The target is a winged helix-turn-helix domain-containing protein from Aphanizomenon flos-aquae WA102.

Target sequence: MSNSNPTQAQVILDHLLSGKPLTALDALNEYGCFRLAARVHELRRAGHDIQEVMVSSKAGKRHAQYFIRTFQLEAA

Starting nanobody, numbered sequentially along the chain: QVQLVESGGGLVQAGGSLRLSCAVSGRGSIIHGVGWFRQAPGKEREFVAGIDLDRSKTYVADSAKGRFTISRDNAKNSVYLQMDSLKPEDTALYYCAASDDPYIKDYYSESAYDYWGQGTQVTVSS

The predicted pose of the binder on its target:
Amino acid sequence: MSNSNPTQAQVILDHLLSGKPLTALDALNEYGCFRLAARVHELRRAGHDIQEVMVSSKAGKRHAQYFIRTFQLEAA
Amino acid sequence: QVQLVESGGGLVQAGGSLRLSCAVSGRGSIIHGVGWFRQAPGKEREFVAGIDLDRSKTYVADSAKGRFTISRDNAKNSVYLQMDSLKPEDTALYYCAASDDPYIKDYYSESAYDYWGQGTQVTVSS
Repeated sequence: MSNSNPTQAQVILDHLLSGKPLTALDALNEYGCFRLAARVHELRRAGHDIQEVMVSSKAGKRHAQYFIRTFQLEAA
Repeated sequence: QVQLVESGGGLVQAGGSLRLSCAVSGRGSIIHGVGWFRQAPGKEREFVAGIDLDRSKTYVADSAKGRFTISRDNAKNSVYLQMDSLKPEDTALYYCAASDDPYIKDYYSESAYDYWGQGTQVTVSS
């Protein structure tokens, strides 16, 4: 635990840089992040070009899904 | 695992234009940065332009500023170098290079790039 204790913003960034999209529910479940939009705002201010699309849940609620555009090559 | 294929080189008159393409393919990697370098006979390879795909930020060498533009097409995993107002001094073998490091520190340095294409020749006649 003492080694490599990244901030929540860094954890979110690493997720996005791995080519995976992220919603607030995903961030809560995977990283315990309650305020994804705030972390995204911080990362955008740091220069990361984080994209956003609105997606629908099964209940019909619309929410943001975030991603960074990279060249994702086929899985090995 | 990562392959870079340059295309679009050729012979052009001074003042003309060319568009180089770099298609990135392969497996098991996420490419975060792409650069263009060039090497004229008897000279060291030098940086021309680069793009940080994460930040959508571009870098252009002073010798190319105002004349060359780097851009991307994510649907094709491709990067383009639009070269305008070409001069005989631009004659060189142009290489595409790519990095899978999400934290590239110096886009101008060859050491920032792990994968290299074989190059495409650009010849500008006077």

Every structure and binding outcome here is a computed prediction, and none comes from an experiment.

## Ser29Thr

Our first variant carries Ser29Thr in the nanobody's CDR1, and predicted affinity holds steady. Serine makes a backbone-to-backbone hydrogen bond with target Leu73. Threonine, with its extra methyl group, keeps that bond and adds packing against the leucine, to no evident benefit. We keep serine.

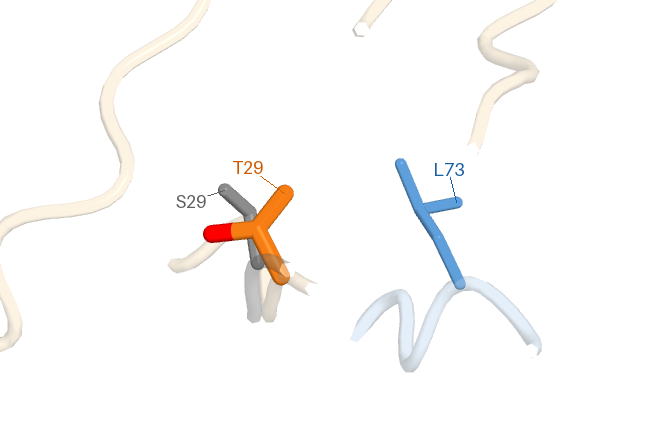
Ser29Thr beside target Leu73, with the old side chain in gray, the new one in orange and the target in blue. The close-ups each come from a single predicted structure, whose polar contacts are dashed; the text goes by what most predictions agree on, which may be fewer bonds.

## Tyr103Ser

Tyr103Ser, in CDR3, comes out about level in the prediction. Tyrosine hydrogen-bonds to target Asp14 and packs against Leu17, while the much shorter serine makes no lasting contact. So these interactions seem dispensable, although tyrosine stays in the working design.

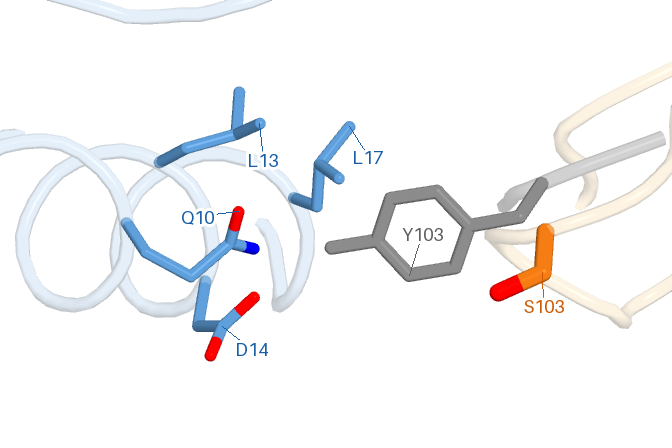
Tyr103Ser with target Gln10, Leu13, Asp14 and Leu17.

## Ser56Ala

With Ser56Ala in CDR2, predicted affinity falls. Serine packs against target Asp49 and hydrogen-bonds to it; alanine, lacking the hydroxyl, only grazes it. Binder Asn74 also loses its hold on target Thr70 and Phe71, and binder Arg72 moves away from the like-charged target Arg69. The hydroxyl may therefore help seat more than its own loop.

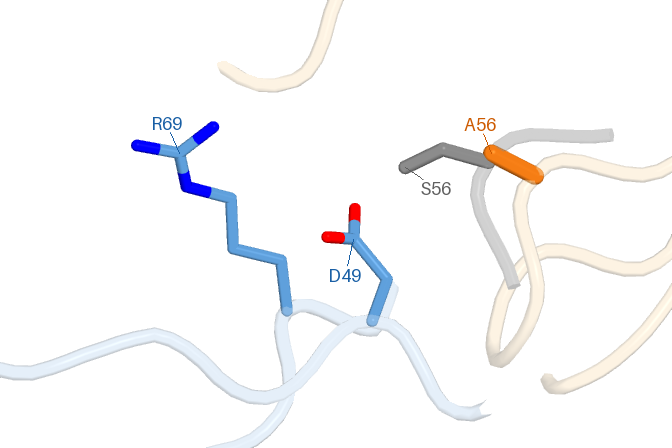
Ser56Ala with target Asp49 and Arg69.

## Gly26His

Gly26His, in CDR1, comes out far behind in the prediction. Glycine only brushes target Leu73 and Glu74, and with histidine the complex cannot be modelled reliably. Perhaps the loop needs glycine's small size or backbone freedom, but we have no new contacts to check that against.

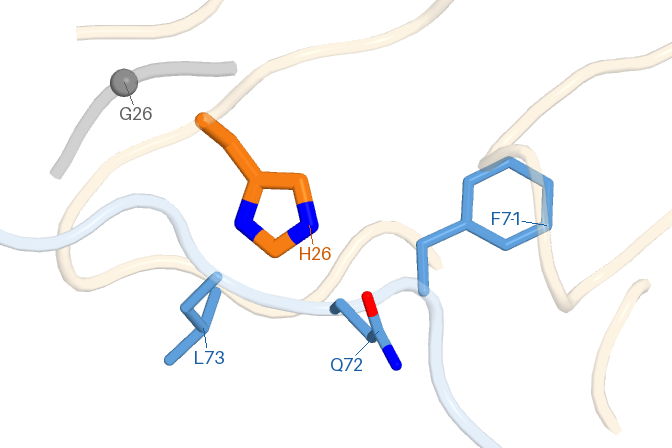
Gly26His with target Phe71, Gln72 and Leu73.

## Lys105Arg

Lys105Arg, in CDR3, leaves predicted affinity essentially unchanged. Both side chains are positive and neither engages the target consistently, which fits a neutral result. Lysine stays.

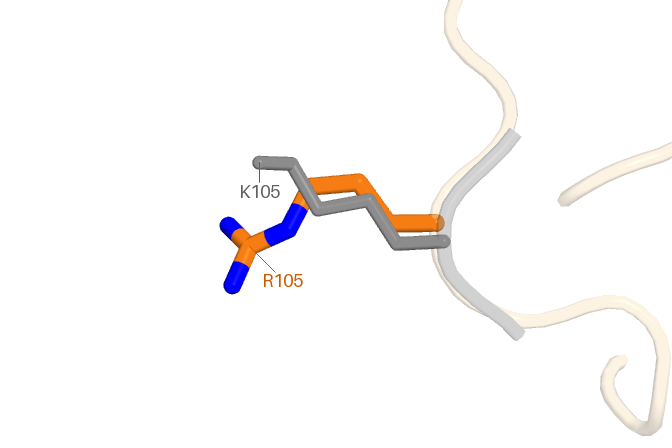
Lys105Arg, with no target residue near enough to draw.

## Pro102Asp

For Pro102Asp, also in CDR3, predicted affinity drops. The proline ring rests on target Leu17, whereas aspartate hardly reaches it. A carboxylate is a poor partner for leucine, and losing proline's stiffness may also loosen the loop.

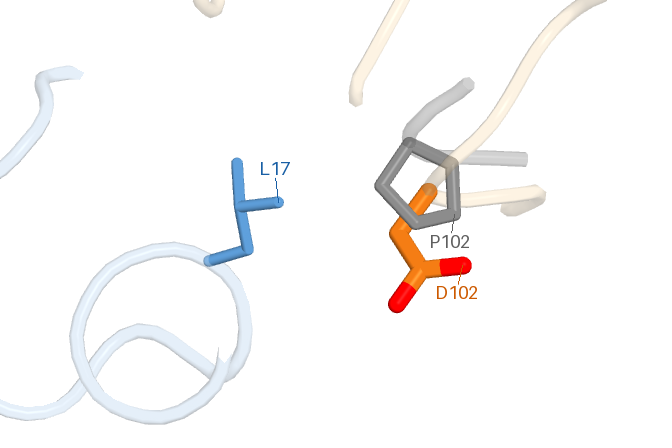
Pro102Asp beside target Leu17.

## Tyr107Arg

Further along CDR3 we have Tyr107Arg, and predicted affinity rises. Neither the aromatic tyrosine nor the charged arginine makes a persistent contact with the target, so the contacts do not explain the gain. An effect on loop shape or overall charge is possible. This variant becomes the working design.

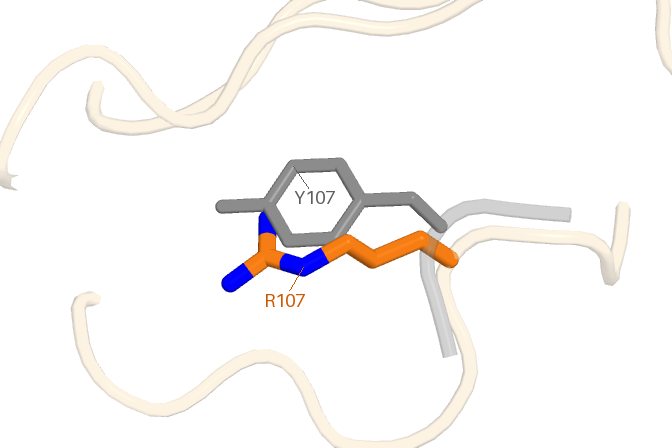
Tyr107Arg, with no target residue close enough to appear.

## Arg55Ile

Arg55Ile, in CDR2, sends predicted affinity sharply down. In the working design, arginine hydrogen-bonds to the backbone of target Ala46 and to His48, and packs along Gly47 and His48. Isoleucine keeps the packing, but its hydrocarbon side chain cannot form those bonds. That suggests this helix end and the loop after it need a polar partner.

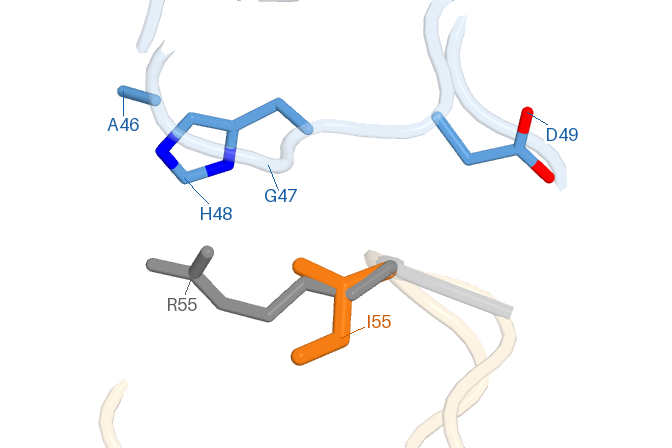
Arg55Ile with target Ala46, Gly47, His48 and Asp49.

## Gly26Asn

Gly26Asn comes out behind in the prediction. Where glycine makes only glancing contact, asparagine packs on target Leu73 and forms a backbone hydrogen bond with Glu74, and binder Asn77 picks up target Gln72. But binder Val2 and Val24 let go of Leu73, and Gly28 loses its own backbone bond to Glu74. The new contacts appear to displace a better arrangement.

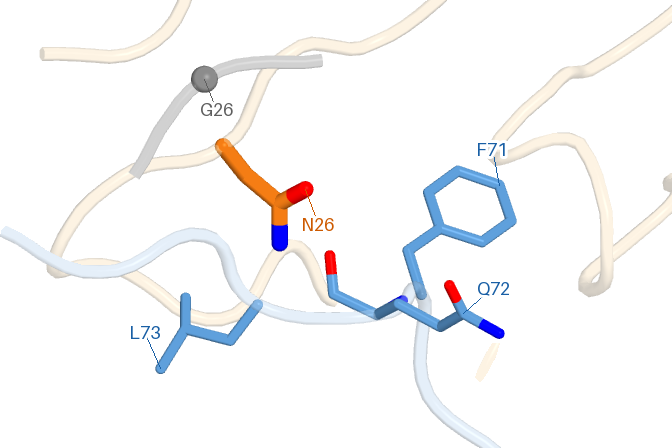
Gly26Asn with target Phe71, Gln72 and Leu73.

## Arg55Pro

With Arg55Pro, predicted affinity falls steeply. No dependable model of the complex emerges, so we can only infer the cause. Proline cannot supply arginine's hydrogen bonds to target Ala46 and His48, and its ring may distort CDR2.

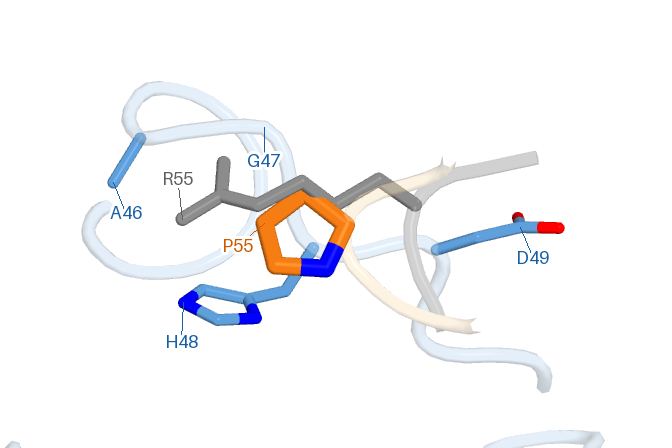
Arg55Pro with target Ala46, Gly47, His48 and Asp49.

## Gly26Lys

Gly26Lys finishes far behind the working design in the prediction. Lysine merely skims target Gln72 and Leu73, and forms no salt bridge with Glu74. Again, binder Val2 and Val24 lose Leu73 and Gly28 loses its bond to Glu74, this time with nothing in return.

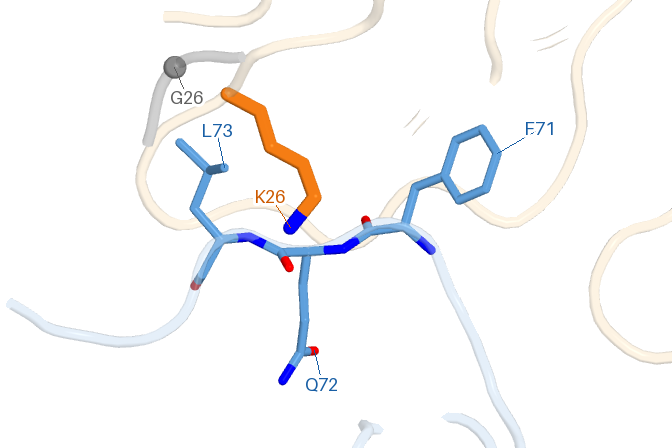
Gly26Lys with target Phe71, Gln72 and Leu73.

## Gly26Leu

Under Gly26Leu, predicted affinity declines. Leucine packs against target Phe71, Gln72 and Leu73, much more than glycine does, and binder Ile30 gains contact with Gln72. Yet the same Val2, Val24 and Gly28 contacts disappear. Polar, charged and hydrophobic replacements all do worse, which suggests that glycine lets the target's tail settle against its neighbors in the binder.

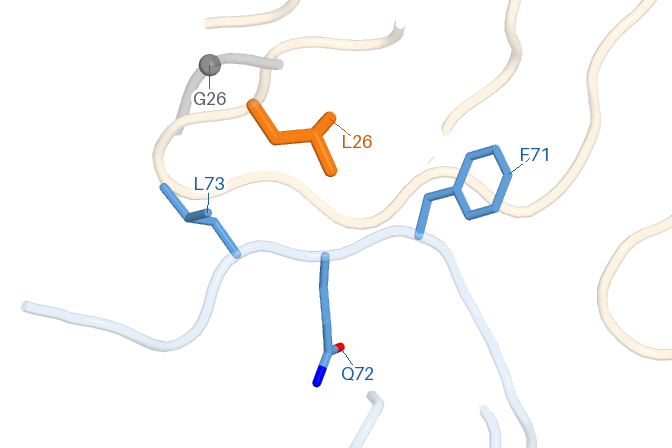
Gly26Leu with target Phe71, Gln72 and Leu73.

## Arg55Tyr

Arg55Tyr brings a large fall in predicted affinity. Its placement on the target is too uncertain for us to read contacts. Tyrosine can donate a hydrogen bond, but its rigid ring probably cannot follow arginine's path past target Gly47 and His48 to Ala46.

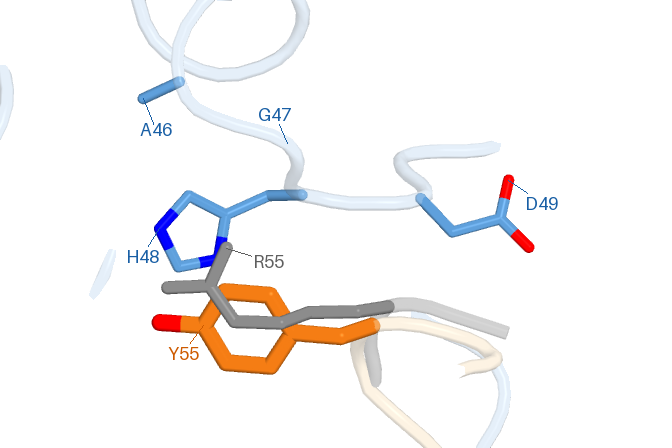
Arg55Tyr with target Ala46, Gly47, His48 and Asp49.

## Arg55His

Arg55His comes out behind in the prediction. Histidine preserves the packing on target Gly47 and His48 and the hydrogen bond to His48, which may soften the loss. It misses the Ala46 backbone, however, and binder His32 loses its bond to the backbone of target Leu17. Polarity without arginine's reach seems insufficient.

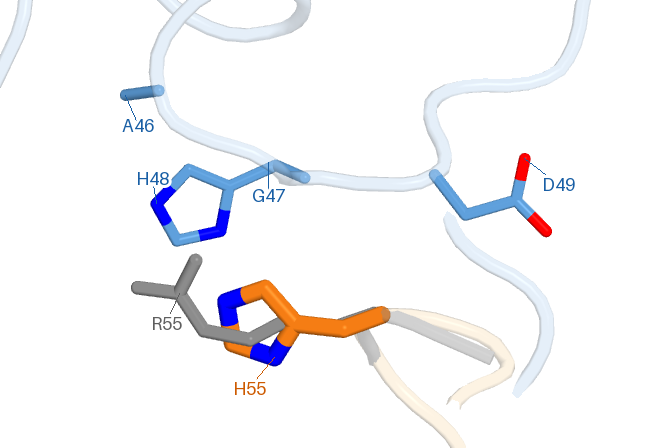
Arg55His with target Ala46, Gly47, His48 and Asp49.

## Leu53Ile

With Leu53Ile in CDR2, predicted affinity drops sharply. Leucine packs against target Phe71, and with its isomer there is no trustworthy model of the complex. Isoleucine branches closer to the backbone, so shape may matter here as well as hydrophobicity.

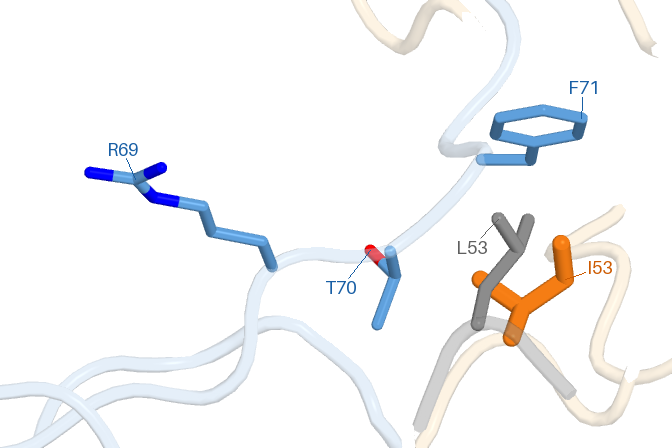
Leu53Ile with target Arg69, Thr70 and Phe71.

## His32Tyr

His32Tyr, in CDR1, comes out ahead in the prediction. Like histidine, tyrosine packs on target Leu17 and hydrogen-bonds to its backbone, but the larger ring also reaches Thr70. Binder Ile30 gains packing on target Gln72, while binder Asp54 and Arg55 give up packing on target Ile68 and His48, respectively. Bridging the Leu17 helix and the tail plausibly outweighs those losses. Tyr32 joins Arg107 in the working design.

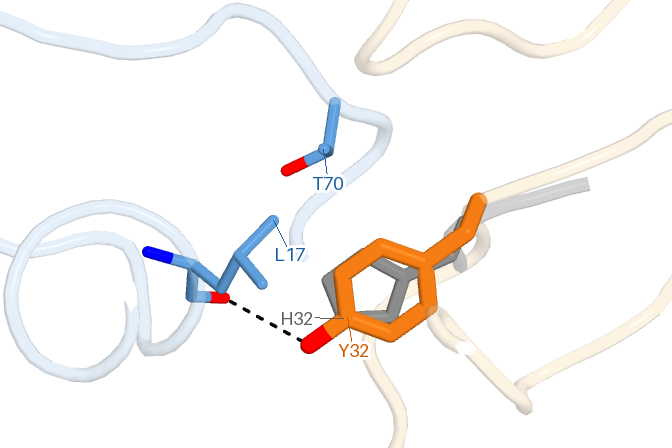
His32Tyr with target Leu17 and Thr70.

## Arg55Thr

When we take Arg55Thr, predicted affinity goes down. Arginine now packs on target Gly47 and still bonds to the Ala46 backbone; the short threonine keeps only the packing. Binder Pro102 also slips off target Leu17. No replacement at position 55 shows the Ala46 bond, making its loss a likely common cause, though that does not explain why some fare worse than others.

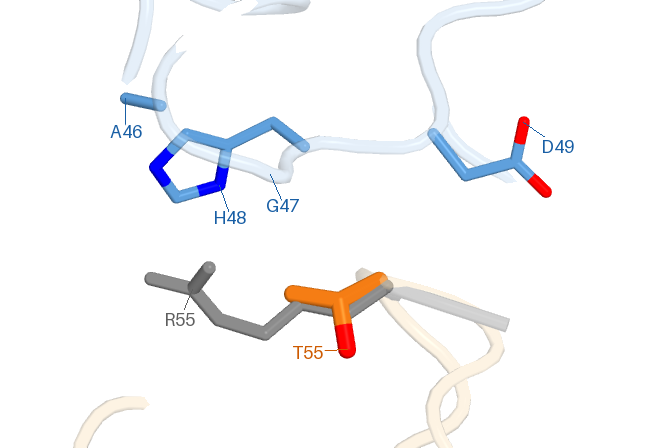
Arg55Thr with target Ala46, Gly47, His48 and Asp49.

## Arg27Asn

Arg27Asn, in CDR1, makes no clear difference to predicted affinity. Arginine packs and forms a salt bridge with target Glu74, and hydrogen-bonds to the Ala75 backbone. Asparagine only brushes the tail's tip, while binder Asn77 gains packing on target Leu73. That may compensate, or contacts at a chain end may simply be worth little. We keep arginine.

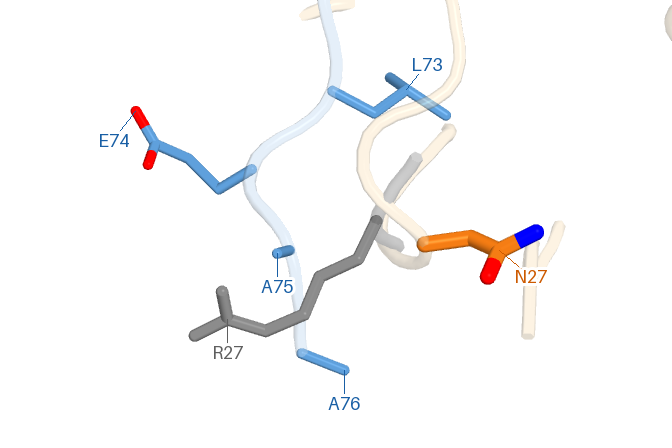
Arg27Asn with target Leu73, Glu74, Ala75 and Ala76.

## Leu53Ile alongside Tyr32

Leu53Ile, now with Tyr32 present, comes out far behind in the prediction. This time we can see contacts: isoleucine retains leucine's packing on target Phe71 and adds Thr70. But the binder's framework residues Arg72 and Asn74 lose their hydrogen bonds to the backbones of target Arg69 and Thr70. The altered branching seems to push this stretch out of position.

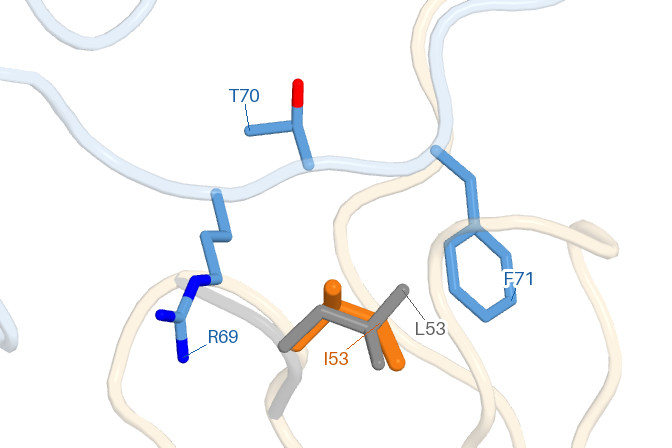
Leu53Ile in the Tyr32 background, with target Arg69, Thr70 and Phe71.

## What the target wants

The best design carries His32Tyr and Tyr107Arg. It comes out far ahead of the starting nanobody in the prediction, with a confidently modelled interface.

Final sequence: QVQLVESGGGLVQAGGSLRLSCAVSGRGSIIYGVGWFRQAPGKEREFVAGIDLDRSKTYVADSAKGRFTISRDNAKNSVYLQMDSLKPEDTALYYCAASDDPYIKDRYSESAYDYWGQGTQVTVSS

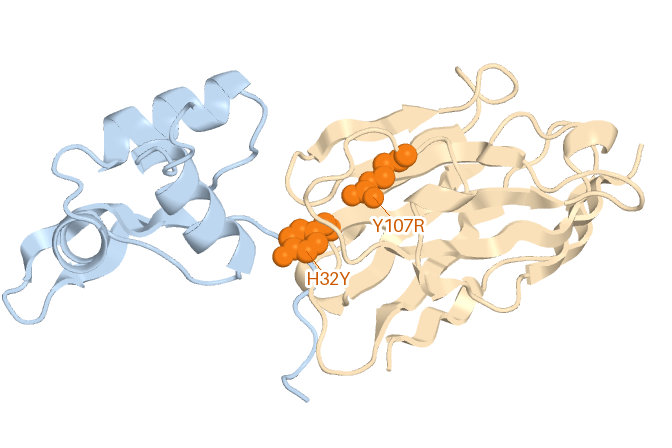
The final complex, target in pale blue and binder in pale orange, with the substituted side chains as orange spheres.

The predictions favor a binder that cradles the target's C-terminal tail. Target Phe71 sits among binder Val24, Ile31, Leu53, Asn74, Asn77 and Val79, while Leu73 meets binder Val2, Val24 and Ile31. Binder Gly28, Ser29 and Ile31 pair with the tail's backbone, and binder Arg72 and Asn74 bond to it further up. Glycine at 26 and leucine at 53 appear to preserve this fit.

Around target Ala46 to Asp49, the preference is for hydrogen bonding from CDR2: a long arginine at 55 and a small hydroxyl at 56, next to Asp54's backbone bond. At target Leu17, it is for proline at binder position 102 and tyrosine at 32, which also reaches Thr70. Arginine is favored at 107 for reasons the contacts leave open, and positions 27, 29, 103 and 105 tolerate the substitutions tried.

The predictions argue against a bulky side chain at 26, isoleucine at 53, replacing Arg55, removing the hydroxyl at 56, or aspartate at 102. Above all, they warn against adding a local contact at the expense of those already holding the tail.